Scientist: The target is a putative low-complexity protein from Chamaesiphon minutus: MGLAQSNLDGANLSGVDLSGANLSENSLCETNLTNAKLIDAFFDGCTRMLGCNLTEADFTGVNLDGVWMERNIYYNTIMPNSTIKTGKD

The starting minibinder is: QSLRSALKSFFNLVREKSPEIYLEALEVLAKDPSRENFKKIVALMMKKVKSTEDKEIIFNTFQFARQQSEEELKKELKELVEEFKKEQ

In silico complex, binder last:
């Protein structure tokens, strides 16, 4: 699935495999990323993720430093360091 | 809001929050006012600022700049950098 679009707000990306995707310059607000695979995807300070559902999403190998993240929901979410996160930010 | 006014507000915020990033931005963009270099300054500022309000200003400016042609962005960056350097 090509994700050259800069605005993914409100998208349903549940279960989508975005591993290795370049997500720089993307807005992901209120985006459903439940069960999404984001292994080694590229994020940076030009990406925002606000109010996303990250339940069971896999961020293994992602660098989230500088990414604007607020109000996301985590449940059994695999973080870049392979720890499991449940909560809200 | 025009691209010029948005970029001017952005540079004022950069100057206020990080004189170091501000001076780097002026030097880099004076030599090459490319979209890629502007994007690098945006990313540095997103790591630097903490408030939601500041992040909104930075991110919205970046998104607005993305909607403009490379040529228009380059023109406005070049002119604004010259204006800000004269104020030094």

None of these binders has been made or tested; all structures and binding effects are predictions.

So if I introduce p.Met46Ile and p.Arg66Glu into the binder, does binding go down?

Colleague: Yes, predicted binding drops, so the starting design remains our reference. The binder sits differently. In helix 3, residue 46 trades the target's Gly45 and Trp68 for Leu18; in helix 4, residue 66 loses its salt bridge to target Glu25.

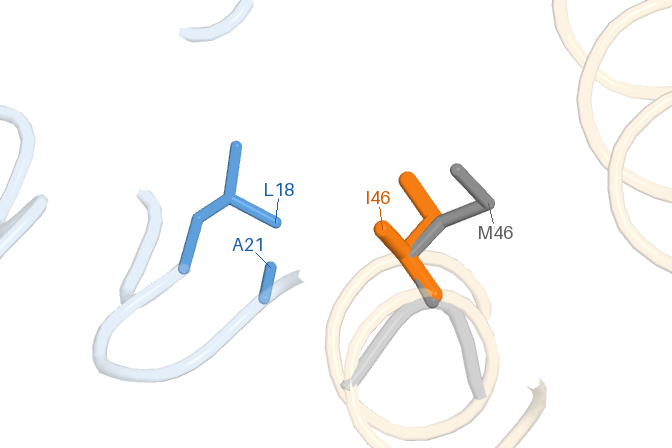
Binder p.Met46Ile near target Leu18 and Ala21, with the old binder overlaid on the new pose (old side chain gray, new orange, target residues blue). Throughout, dashed lines are the polar contacts of just the one model drawn; the text counts only contacts that most of the models share.

Scientist: Is p.Val42Ala with p.Lys47Ile favourable or unfavourable?

Colleague: Unfavourable, as modelled. Shortening residue 42 in helix 3 removes its packing against target Cys46. Ile47 rests against target Asp65 but lacks the charge for lysine's salt bridge. Either loss could matter.

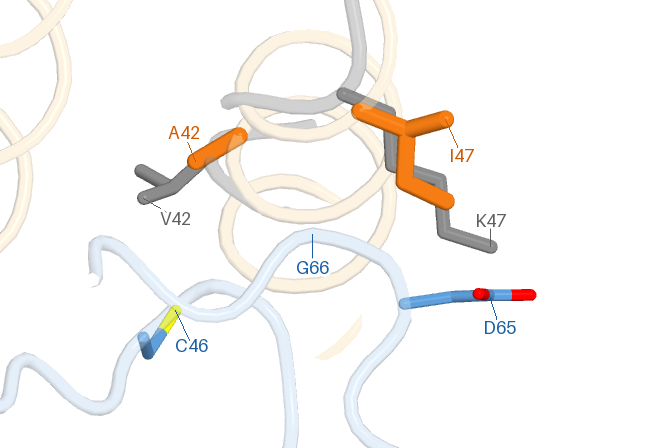
Binder p.Val42Ala and p.Lys47Ile near target Cys46, Asp65 and Gly66.

Scientist: Is binding lower or higher after p.Lys55Met and p.Phe62Lys?

Colleague: Much lower, by prediction, with no reliable binding arrangement. In the reference's helix 4, Lys55 lies against target Trp68, and Phe62 covers target Glu25 and Cys46. Replacing that ring with a charge may be costly, but the two effects are inseparable.

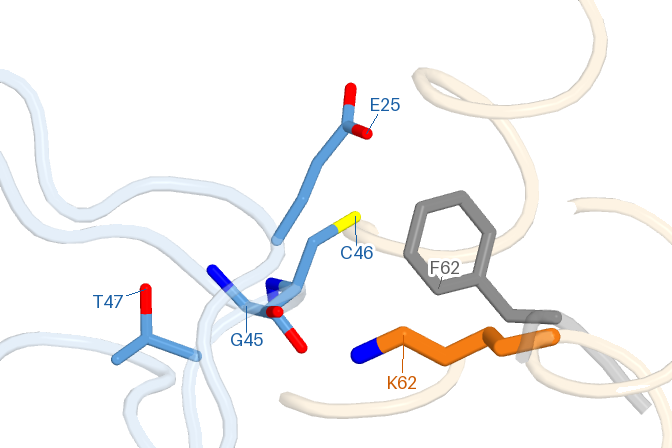
Binder p.Phe62Lys, overlaid on the reference pose, near target Glu25 and Cys46.

Scientist: If I introduce p.Phe59Thr, does binding go down?

Colleague: Yes, predicted binding falls sharply, and the binder's placement becomes uncertain. Its Phe59, in helix 4, nestles against target Cys46, Thr47, Arg48 and Trp68. Small, polar threonine probably cannot cover that surface.

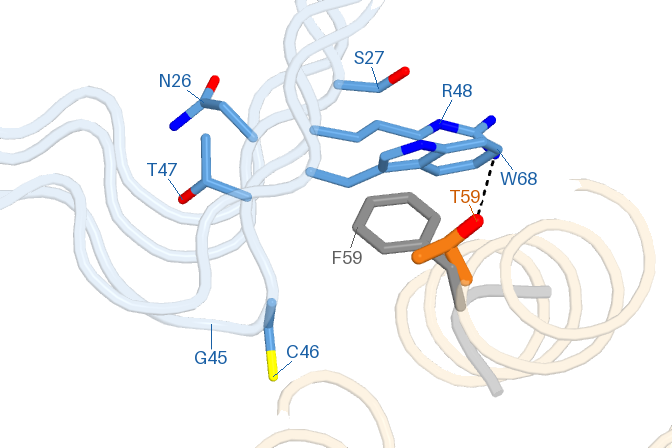
Binder p.Phe59Thr near target Cys46, Thr47, Arg48 and Trp68.

Scientist: Tell me whether p.Phe59Leu with p.Arg66Lys is favourable or unfavourable.

Colleague: Strongly unfavourable in the prediction, with no dependable pose. Lysine keeps the charge that pairs with target Glu25, and leucine stays hydrophobic. I suspect the missing ring beside target Arg48 and Trp68, though this variant doesn't isolate it.

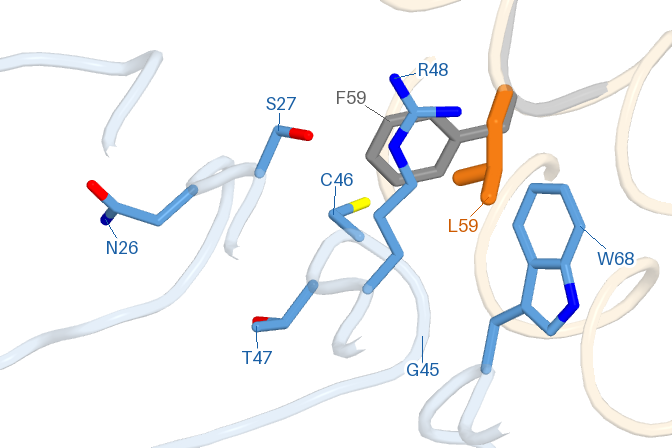
Binder p.Phe59Leu, overlaid on the reference pose, near target Arg48 and Trp68.

Scientist: Is binding lower or higher after p.Lys39Ala?

Colleague: Lower, as computed. Lys39 in helix 3 hydrogen-bonds to target Ser24 and forms a salt bridge with target Glu25; alanine can do neither. The binder's Arg66 also loses its salt bridge, and new packing of binder Ala43 against target Gly45 apparently doesn't compensate.

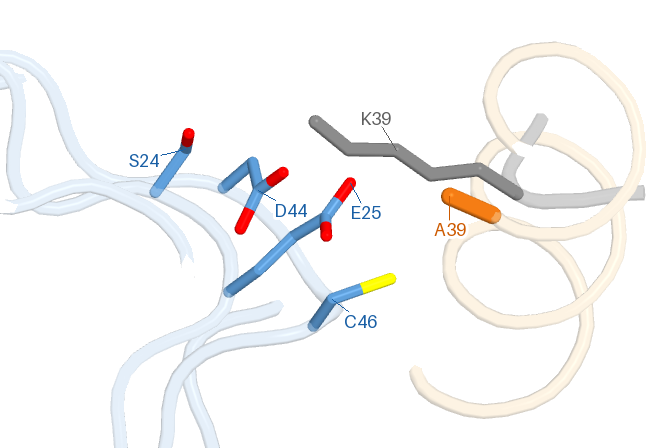
Binder p.Lys39Ala near target Ser24, Glu25 and Cys46.

Scientist: So if I introduce p.Arg66Glu alone, does binding drop?

Colleague: Yes, predicted binding drops steeply, leaving no trustworthy pose. A negative charge replaces a positive partner of target Glu25, so repulsion is likely. The earlier variant that includes p.Met46Ile suffers less, perhaps because it docks differently.

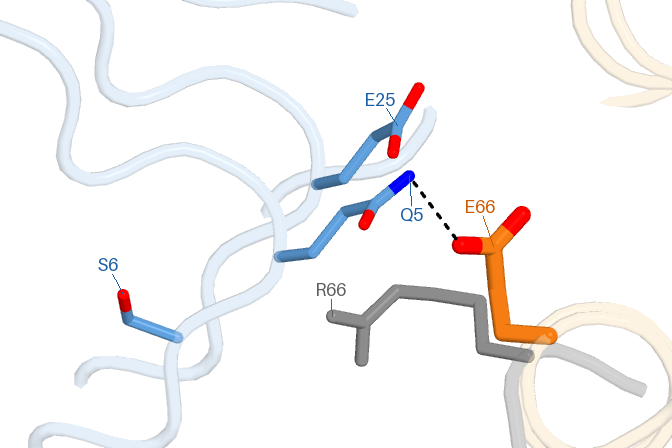
Binder p.Arg66Glu near target Gln5, Ser6 and Glu25.

Scientist: Is p.Glu56Lys with p.Gln63Ile favourable or unfavourable?

Colleague: Very unfavourable, by prediction, and the docking is uncertain. In the reference's helix 4, Glu56 leans on target Trp68, while Gln63 only grazes target Glu25 and Ser27. One mutation reverses a charge and the other removes an amide, but these contacts don't explain so large a loss.

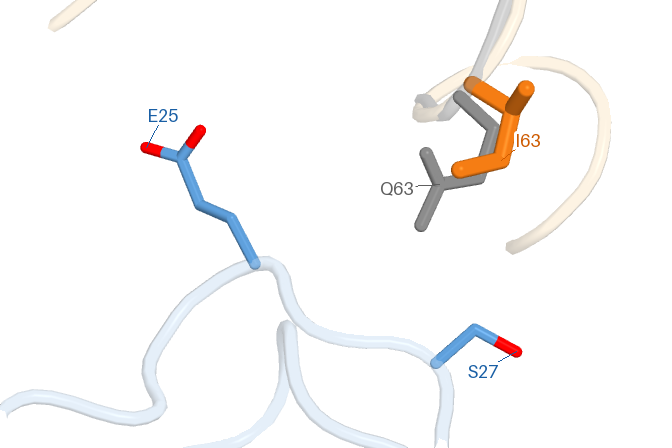
Binder p.Gln63Ile, overlaid on the reference pose, near target Glu25 and Ser27.

Scientist: Is binding lower or higher after p.Met46Gln and p.Lys47Gln?

Colleague: Far lower, as modelled, without a convincing pose. Glutamine is more polar than the methionine lying against target Gly45 and Trp68, and it cannot replace lysine's salt bridge to target Asp65. Both changes may contribute.

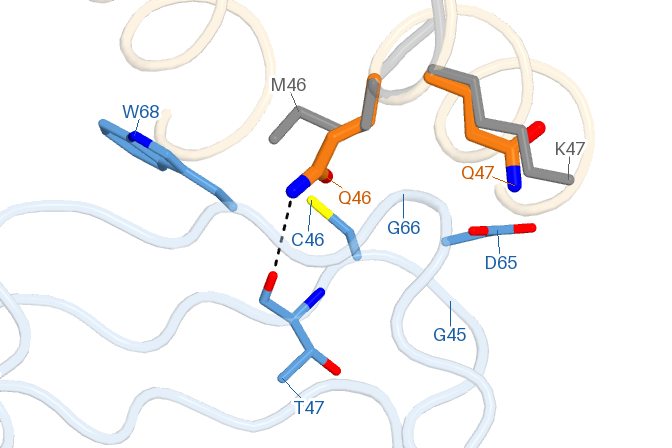
Binder p.Met46Gln and p.Lys47Gln near target Gly45, Asp65 and Trp68.

Scientist: If I introduce p.Arg66Val, does binding go down?

Colleague: No, predicted binding holds about steady, and the reference stays. Valine gives up the salt bridge to target Glu25 and merely brushes target Ala4. That bridge seems dispensable in this design, even though a negative charge here is poorly tolerated.

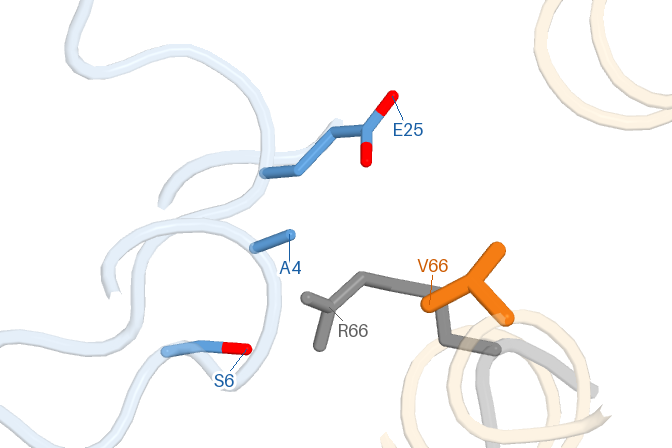
Binder p.Arg66Val near target Ala4, Ser6 and Glu25.

Scientist: Would you call p.Lys39Met with p.Gln63Asn favourable or unfavourable?

Colleague: Strongly unfavourable, as computed, with no reliable placement. Methionine approaches lysine's length but lacks the charged tip that engages target Ser24 and Glu25. That fits the alanine result, although shortening binder residue 63 may also matter.

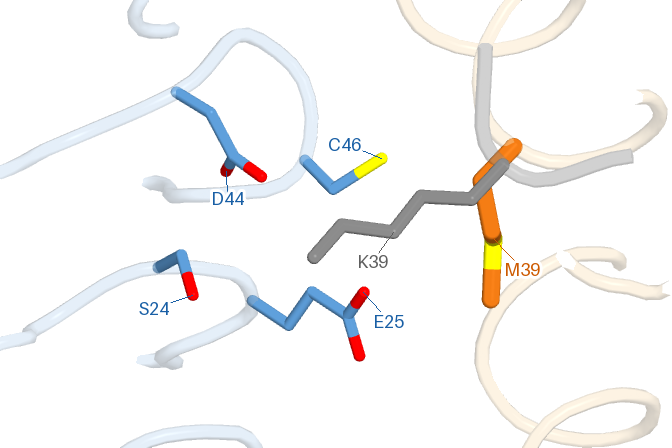
Binder p.Lys39Met near target Ser24, Glu25 and Cys46.

Scientist: Is binding lower or higher after p.Phe59Trp and p.Arg66Lys?

Colleague: Much higher, by prediction, and this variant becomes the reference. Binder Trp59 retains the packing against target Cys46, Thr47, Arg48 and Trp68, and its larger ring system also reaches Ser27. Binder Lys66 keeps the salt bridge to target Glu25 and adds a hydrogen bond to its backbone. Either mutation, or both, could supply the gain.

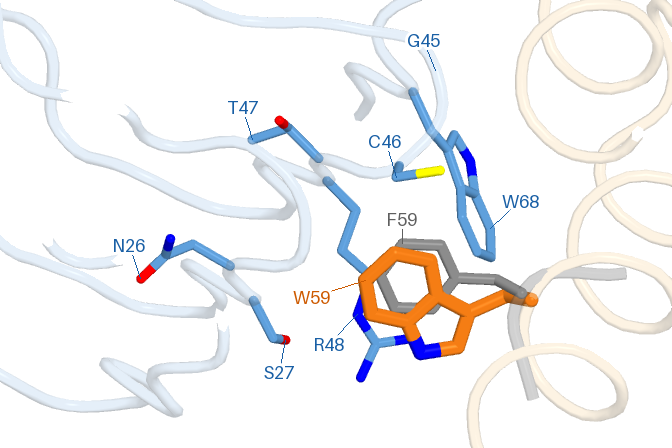
Binder p.Phe59Trp near target Ser27, Cys46, Thr47, Arg48 and Trp68.

Scientist: So if I now introduce p.Glu56Phe, does binding go down?

Colleague: Yes, it is expected to drop. Phenylalanine lies against target Trp68, as glutamate does, and gains no new partner. Pairing two aromatic rings sounds attractive, and the contacts don't reveal why it fares worse.

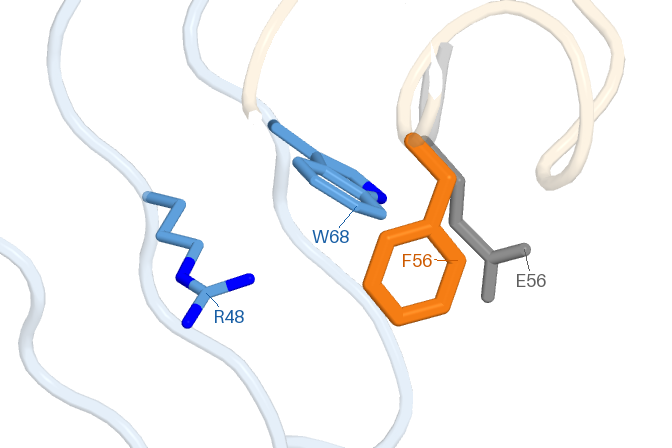
Binder p.Glu56Phe near target Arg48 and Trp68.

Scientist: Is p.Lys39Glu with p.Lys66Arg favourable or unfavourable?

Colleague: Highly unfavourable in the prediction, with no credible pose. Both reference lysines pair with target Glu25. Arginine preserves the positive charge, whereas glutamate plausibly repels that residue, though their effects aren't separated here.

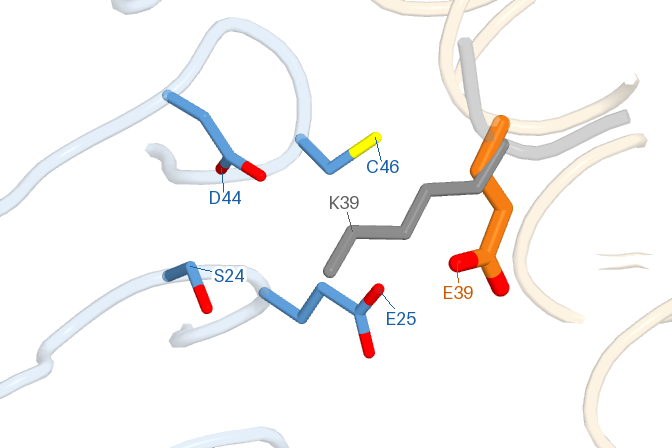
Binder p.Lys39Glu near target Ser24, Glu25 and Asp44.

Scientist: Is binding lower or higher after p.Lys55Ala and p.Lys66Ser?

Colleague: Far lower, as modelled, and the binder's position is uncertain. Both side chains shrink: alanine probably loses the reach to target Trp68, and serine cannot form a salt bridge with target Glu25. Neither can be blamed alone.

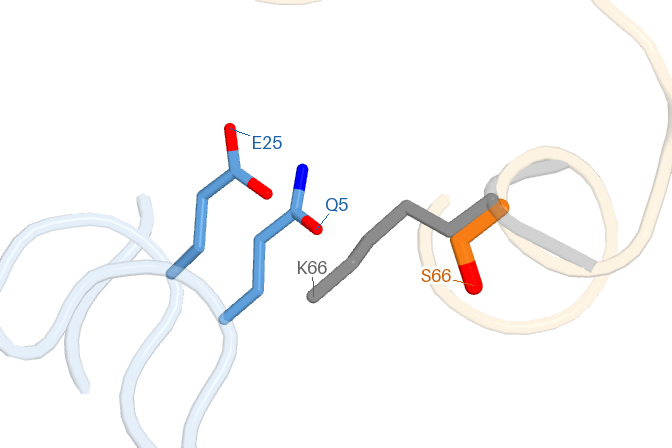
Binder p.Lys66Ser, overlaid on the reference pose, near target Gln5 and Glu25.

Scientist: If I introduce p.Phe62Asn, does binding fall?

Colleague: Yes, predicted binding falls. Asparagine hydrogen-bonds to target Glu25 but gives up the ring's packing against Glu25 and Cys46. Binder Lys39 also loses its hydrogen bond to target Ser24, and binder Thr52 its packing against target Glu70. The new bond seems a poor exchange.

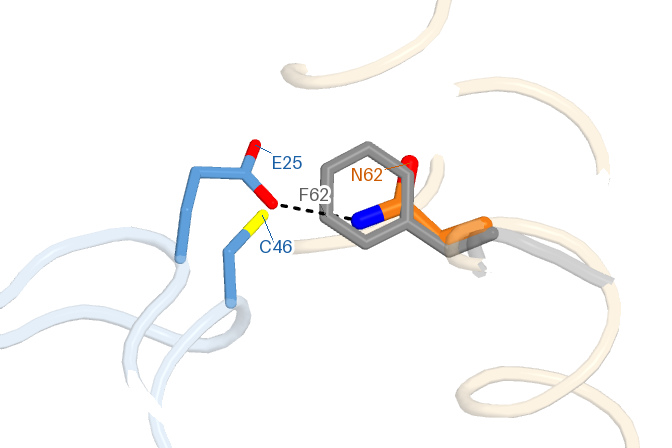
Binder p.Phe62Asn near target Glu25 and Cys46.

Scientist: Tell me whether p.Lys66Leu is favourable or unfavourable.

Colleague: Unfavourable, as computed. Leucine still touches target Glu25, but without the salt bridge or backbone hydrogen bond, and binder Thr52 again loses packing against target Glu70. Since valine replaces arginine harmlessly in the starting design, the cost may reflect lysine's extra bond or the changed surroundings.

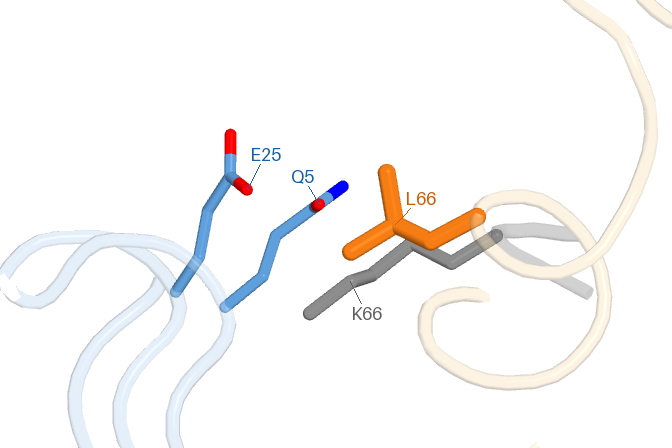
Binder p.Lys66Leu near target Gln5 and Glu25.

Scientist: Is binding lower or higher after p.Ala43Asn?

Colleague: Higher, by prediction, making this the new reference. In helix 3, alanine scarcely reaches target Gly45 and Cys46; asparagine's amide hydrogen-bonds to both backbones and to target Asp44. That apparently outweighs losing the packing of binder Val42 against target Cys46 and binder Met46 against target Trp68, plus binder Lys47's salt bridge to target Asp65.

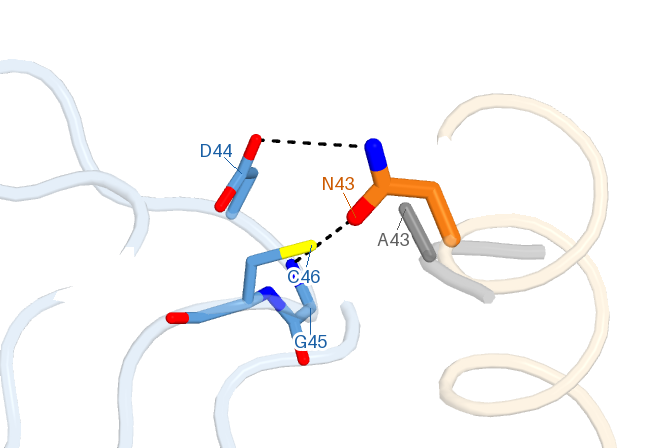
Binder p.Ala43Asn near target Asp44, Gly45 and Cys46.

Scientist: So if I introduce p.Trp59Leu, does binding go down?

Colleague: Yes, predicted binding plunges, with no dependable pose, so tryptophan stays. Leucine probably cannot span the target's Ser27, Cys46, Thr47, Arg48 and Trp68 as the broad, flat indole does. Hydrophobicity alone appears insufficient.

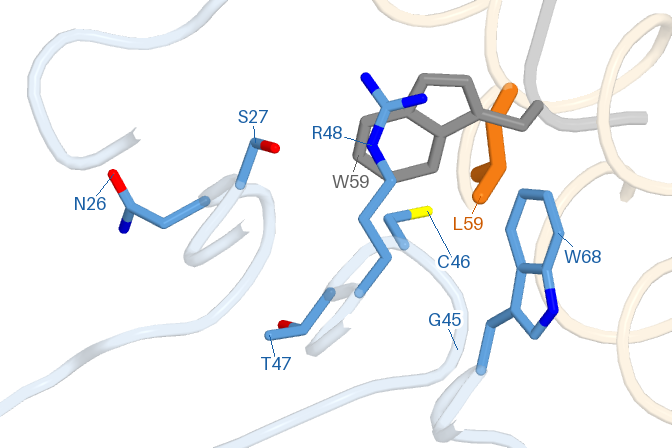
Binder p.Trp59Leu near target Ser27, Cys46, Thr47, Arg48 and Trp68.

Scientist: Which design is best overall?

Colleague: The one carrying p.Ala43Asn, p.Phe59Trp and p.Arg66Lys. It is predicted to bind far better than the start, with a confidently modelled interface: QSLRSALKSFFNLVREKSPEIYLEALEVLAKDPSRENFKKIVNLMMKKVKSTEDKEIIWNTFQFAKQQSEEELKKELKELVEEFKKEQ

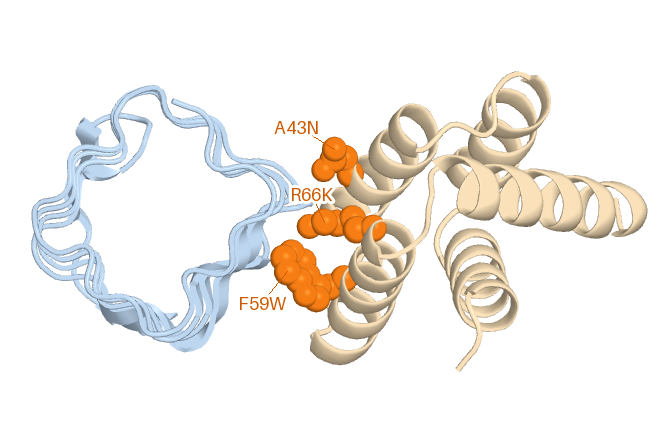
The final complex, with the target pale blue, the binder pale orange and side chains that differ from the start as orange spheres.

Scientist: What does this target want from a binder?

Colleague: The predictions favour a large aromatic at binder position 59, over target Cys46, Thr47, Arg48 and Trp68, with phenylalanine at 62 covering target Glu25 and Cys46. They favour binder lysines at 39 and 66 to pair with target Glu25, and asparagine at 43 to hydrogen-bond with the target loop from Asp44 to Cys46. The binder's Met46, Lys47, Lys55 and Glu56 supply surrounding packing, though the evidence for the first three comes only from paired mutations.

On the binder, the predictions argue against smaller, non-aromatic residues at 59 or 62, negative charge at 39 or 66, removing the charged tip at 39, and phenylalanine at 56.